Mutating a minibinder against Ferroacidibacillus organovorans shikimate kinase

The binder covered a mostly helical surface of shikimate kinase from Ferroacidibacillus organovorans: one face of the C-terminal helix, the end of a helix from earlier in the chain, and the neighboring loops. It was an 84-residue minibinder that presented its first and third helices to this surface.

Target sequence: MWISLIGFTGSGKSTVGRALGSSYGLLCYDLDAWIERKAGERIPTLFARYGETHFRKLEHEILKDLLDHYTPGVLVTGGGAVLMEENRLQMQEKSFVVSLRVPLAIIRERLRNDRQRPLLQGGNFDERLSALYFEREKHYQFAHLLLERTDTVHDIHRIYGSFLDHLVKFH

Starting binder: MAKKKTKKEKIEEEKETYSFSIDVLERALKKGLFEGVPKKDLKKLKKKFKKMKKLEKKAEKTGKYDFEPLYKLFRFVWKLLPSP

This is the structural model for those sequences.
Amino acid sequence: MWISLIGFTGSGKSTVGRALGSSYGLLCYDLDAWIERKAGERIPTLFARYGETHFRKLEHEILKDLLDHYTPGVLVTGGGAVLMEENRLQMQEKSFVVSLRVPLAIIRERLRNDRQRPLLQGGNFDERLSALYFEREKHYQFAHLLLERTDTVHDIHRIYGSFLDHLVKFH
Amino acid sequence: MAKKKTKKEKIEEEKETYSFSIDVLERALKKGLFEGVPKKDLKKLKKKFKKMKKLEKKAEKTGKYDFEPLYKLFRFVWKLLPSP
């Protein structure tokens, strides 16, 4: 069974996913990196060239392929993967889904100097970030575990322990 | 900025994390999660688990929690989990 990490941009999904890999020996899969590798293009270019609908379809196809055909490990998702219901259903069925939650204030500090995020550009950064953060929160409710982040060492033990409990309950 | 934790608070979190991880693995063993695993591997897992419980008792007395033995145990556990 897979472990899927979801959460808002800046929640540390990649950091936690790599720590699970390095500490517990799990394979760590970055969905966005797999999308770029398969498409041969960077995600911003895919959005600009083909639009969001095409990107979400490609994202869904690669997510499904990973969950169905690759050796189980940790799947790190982009912040928008949860927007498609089919992705939520696939992750919930085929993995233990962990939502990483970080307070908005901390997200704001992590993203303040990030000029590479189109949705946060054009002025009124704090207002745009807040609107996006709360819009996305409802899409994380399908997770098996809501993890309020603390430190990475504590977080990975809580994830792995909760994953074993999940397996025991459904054994 | 998030408030920095005291040394006592960090040790208590480490104690709770360590205890939770061991308790979950104990439940998994008792509920038969690993019964389909080769008998050699199950025996090895139980032996490693007993050693880990002794390390937990020592850590509770000293207040020093070493997570590397716990990581090694759970790396072994991951290899034994049922196929998806």

Every structure here, and every verdict on whether binding rose, fell or held, was computed rather than measured. Each variant was built on the current lead and compared with it.

1. K to L at position 5, together with F to W at position 20, gave a predicted loss. Binder K5 had only grazed target T150 and D151, and leucine made no lasting contact. In helix 1, W20 kept the phenylalanine's contacts with target R158 and G161 and added S162, while binder E13 gained a hydrogen bond to target H154. Removing a positive charge near an aspartate may have hurt, or the larger ring may have fitted poorly. The starting design remained the lead.

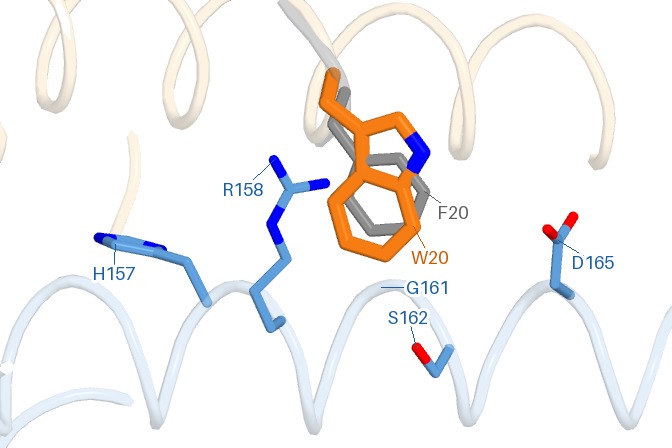
F to W at position 20 near target R158, G161 and S162, with the old side chain gray, the new one orange and target residues blue. Here and below, any dashes link polar atoms that lie close in one sampled model; the text follows the consensus of the predictions, so the two can differ.

2. M to L at position 1 and E to D at position 14 came out ahead in the prediction. Neither residue at the binder's N-terminus held on to the target. E14 in helix 1 had no stable partner either, but D14 hydrogen-bonded to target H154, while binder T17 went from hydrogen-bonding to that histidine to resting against it. The shorter side chain plausibly placed its carboxylate better, though this pair alone could not assign credit. Both mutations were carried forward.

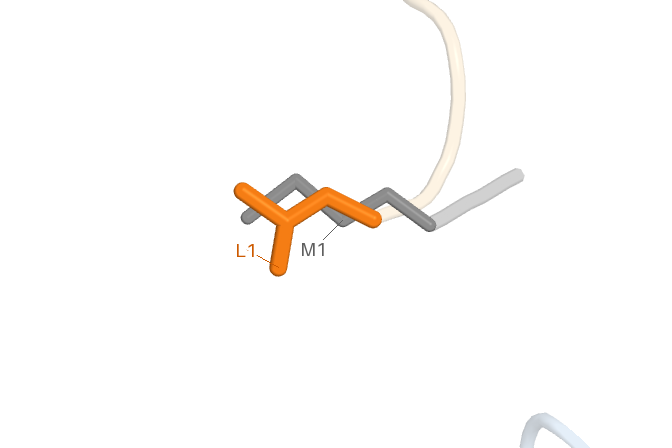
M to L at position 1, with no target residue close enough to be drawn.

3. A large predicted loss followed A to V at position 28 and K to P at position 31. Where A28 had brushed target V168, valine met both L164 and V168, and P31 touched V168 as lysine had. Elsewhere, binder L33 lost target L167, L81 lost target F163, and W78 lost a backbone hydrogen bond to target Y160. Proline could have distorted the end of helix 1, or valine could have wedged the surfaces apart. Neither was kept.

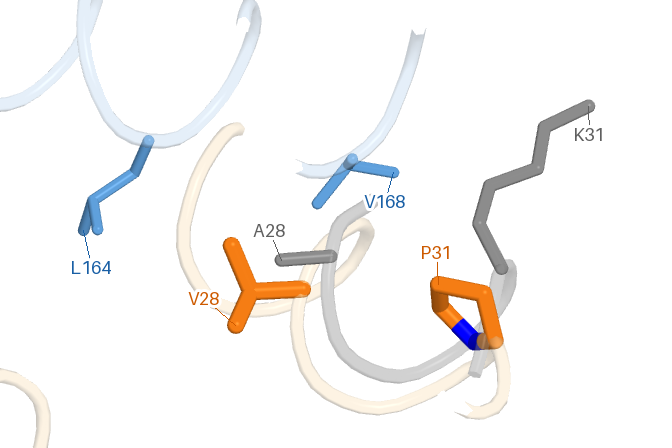
A to V at position 28 and K to P at position 31, beside target L164 and V168.

4. With E to W at position 13, the variant came out behind in the prediction. Binder E13 had lain against target H154, close to the like charge of D151. Tryptophan removed that repulsion and touched T150 and H154, so the contacts did not readily explain the loss. Perhaps this polar patch suited a large aromatic ring poorly. The lead kept E13.

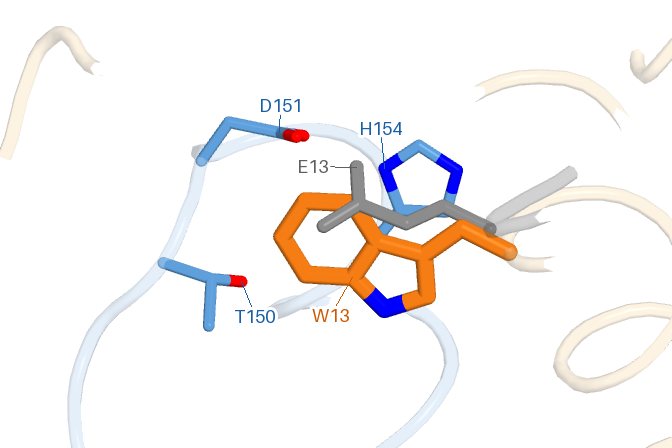
E to W at position 13, with target T150, D151 and H154.

5. V to S at position 77 produced a predicted gain. This helix 3 valine had sat against target Y160 and L164, and serine exchanged those contacts for a hydrogen bond to Y160. Binder F20 also reached target S162 and W78 reached target G73, although Y71 lost target Y24 and F74 lost its backbone hydrogen bond to Y160. A hydroxyl partner for the tyrosine seemed to be worth more than the valine's packing. This variant became the current lead.

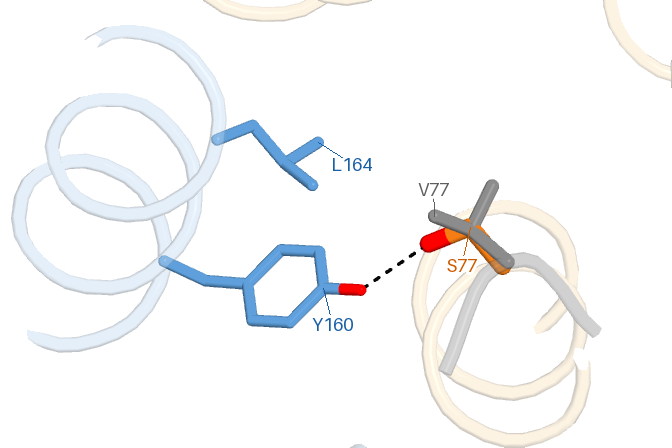
V to S at position 77, next to target Y160 and L164.

6. For L to P at position 81, the predicted loss was large. Binder L81, in the loop after helix 3, had covered target F163, L164 and L167. With proline, the binder could not be placed reliably on the target. Its short ring probably failed to fill this hydrophobic patch and may also have constrained the loop. Leucine stayed.

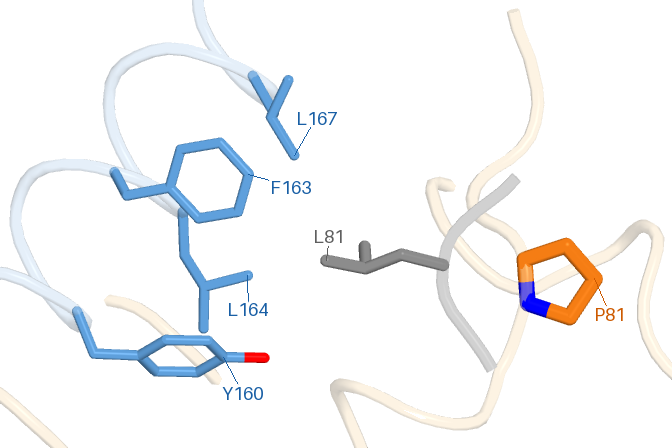
L to P at position 81, with target F163, L164 and L167.

7. E to I at position 60 left predicted binding about level. Neither side chain at this helix 2 position contacted the target consistently, which probably explained the indifference. The lead was unchanged.

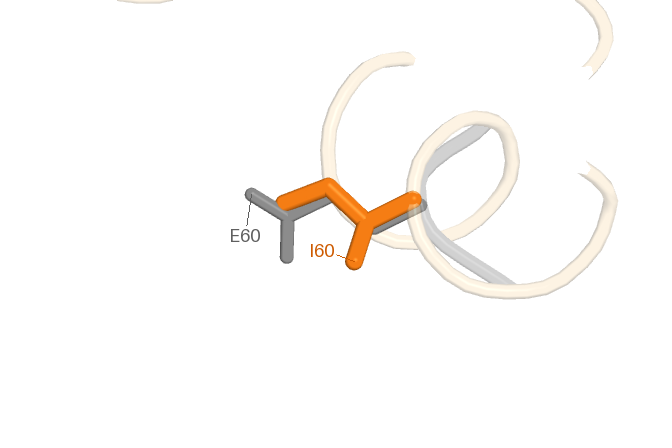
E to I at position 60, where no target residue lies near enough to be drawn.

8. Reverting L to M at position 1 made no real difference in the prediction. Leucine had been modelled against target A105, whereas methionine lay against R149 and T150, as might be expected of a mobile terminus. This suggested that D14 had supplied the gain in variant 2. L1 was retained.

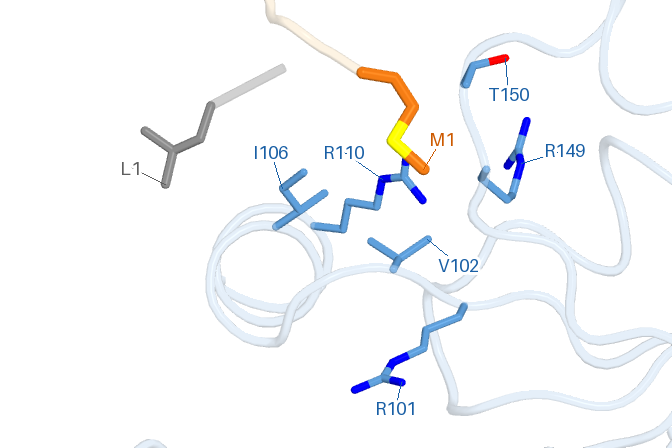
L to M at position 1 near target R149 and T150, with the old binder laid onto the new pose.

9. T to L at position 17, combined with L to V at position 33, came out far behind in the prediction. L17 kept the threonine's contacts with target H154 and H157 and added R158. In the loop after helix 1, V33 still touched target H171 but met V168 instead of L167. Some new packing appeared elsewhere, and binder E13 no longer sat near target D151, but its hydrogen bond to T150 disappeared, as did binder K5's salt bridge to D151. Extra bulk at 17 or shorter reach at 33 may have shifted the binder. Both were discarded.

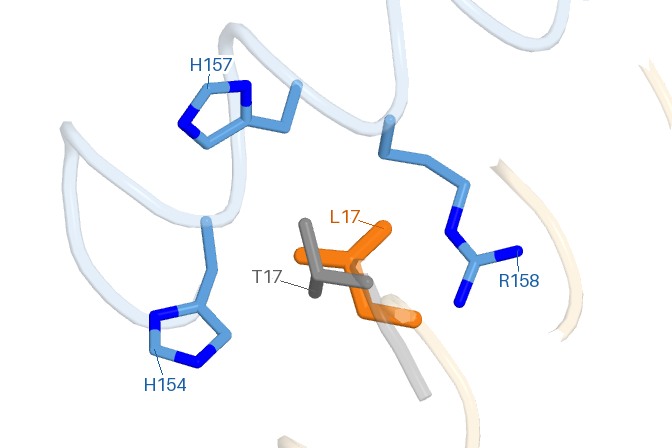
T to L at position 17, facing target H154, H157 and R158.

10. The pair V to I at position 24 and R to I at position 75 brought a large predicted loss. Binder V24 had rested on target G161, L164 and D165. Binder R75 had lain along target Y24 and hydrogen-bonded to the backbone of S22 and S23. The variant had no trustworthy binding arrangement. Isoleucine could not replace the arginine's hydrogen bonds and might have been crowded at 24, so either mutation could have been responsible. The lead stood.

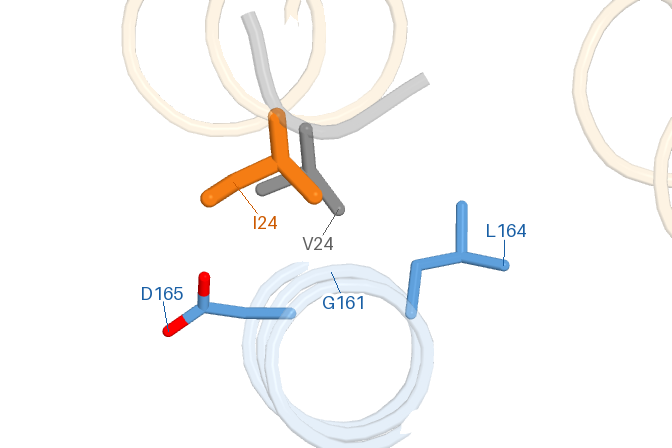
V to I at position 24, opposite target G161, L164 and D165.

11. A predicted gain came from A to N at position 2 with V to S at position 24. Binder position 2 stayed free of regular target contacts. S24 kept only G161 of the valine's partners, and binder L25 now reached target L164. A smaller side chain may have let helix 1 settle closer, although the serine was not tested alone. Both mutations entered the current lead.

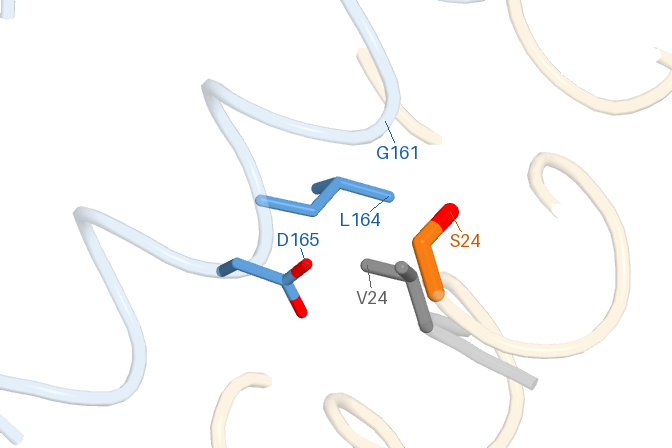
V to S at position 24, with target G161, L164 and D165.

12. L to Y at position 1 was neutral in the prediction. Leucine had only skimmed target I106, whereas tyrosine spread over V102, P103, I106, R149 and T150. Binder K3 also met T150 and formed a backbone hydrogen bond with it. Contacts made by a flexible tail apparently added little, and the mutation was not adopted.

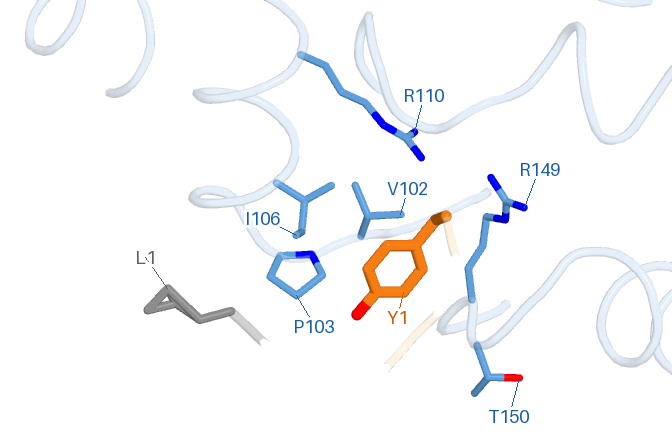
L to Y at position 1 among target V102, P103, I106, R149 and T150, with the old binder laid onto the new pose.

13. Predicted binding held roughly steady with L to R at position 1. Arginine traded the leucine's faint contact with target I106 for a place near the like charge of target R110. An exposed terminus could presumably accommodate that repulsion. L1 remained.

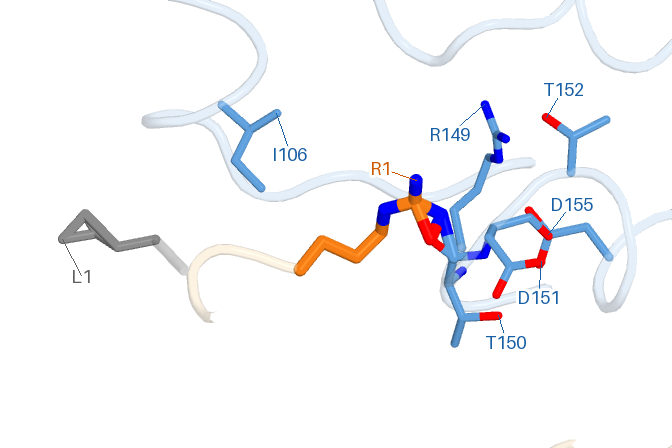
L to R at position 1 near target I106, R149 and D151, with the old binder laid onto the new pose.

14. S to T at position 77 came out even in the prediction. Threonine preserved the hydrogen bond to target Y160. Because it is shaped much like the original valine, this pointed to the hydroxyl, more than small size, as the useful feature. The lead kept serine.

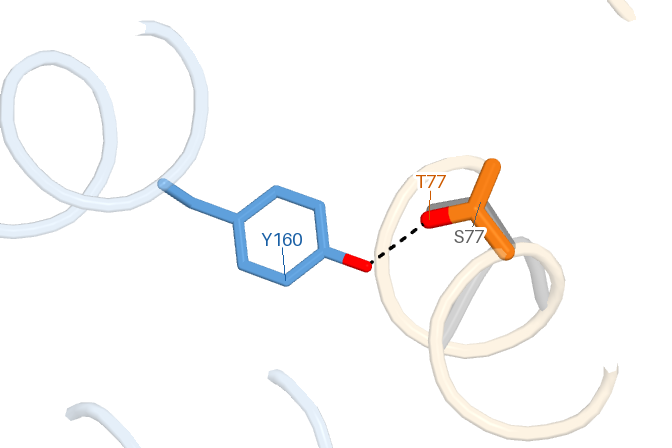
S to T at position 77, beside target Y160.

15. R to A at position 27 and W to D at position 78 led to a large predicted loss. Binder R27 had formed a salt bridge with target D165. Binder W78 had nestled among target L26, G73, Y160 and F163, with a backbone hydrogen bond to Y160. No dependable complex emerged for the variant. It had both lost an ion pair and put a charge at a hydrophobic site, and these likely costs could not be separated. Neither mutation was kept.

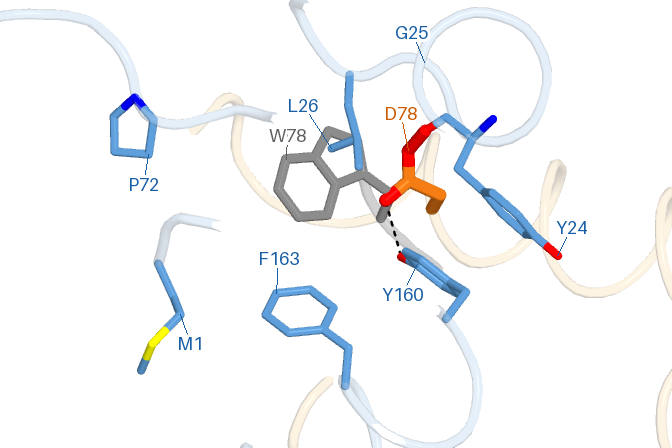
W to D at position 78, with target L26, Y160 and F163.

The best design overall was variant 11, carrying L1, N2, D14, S24 and S77. It came out far ahead of the start in the prediction, with a confidently modelled interface.

Final binder: LNKKKTKKEKIEEDKETYSFSIDSLERALKKGLFEGVPKKDLKKLKKKFKKMKKLEKKAEKTGKYDFEPLYKLFRFSWKLLPSP

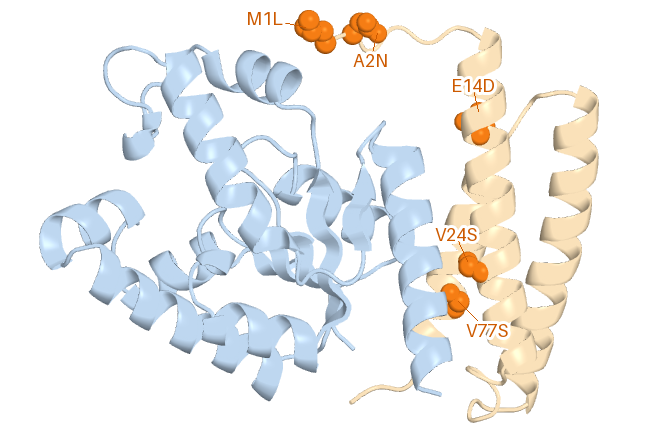
The whole final complex, with the target pale blue, the binder pale orange and side chains that differ from the start as orange spheres.

The predictions favored a binder that covered the target's hydrophobic surface with large side chains: F74 and W78 around target Y160, L81 on F163 and L167, and L33 on L167 and H171. Binder F20, F67, L70 and Y71 continued that cover along the target's C-terminal helix. Small polar residues were favored at particular spots, namely a hydroxyl at 77 for target Y160 and, less directly shown, aspartate at 14 for H154 and serine at 24 opposite G161. The best design also kept R27 paired with target D165 and R75 bonded to the backbone of target S22 and S23.

The predictions argued against proline at 81 and tryptophan at 13. Proline at 31, aspartate at 78, isoleucine at 75 and extra bulk at 17, 20, 24 or 28 were also suspect, though each was tested only alongside another mutation. Substitutions at binder positions 1 and 60 offered no predicted benefit on their own, even when they added contacts.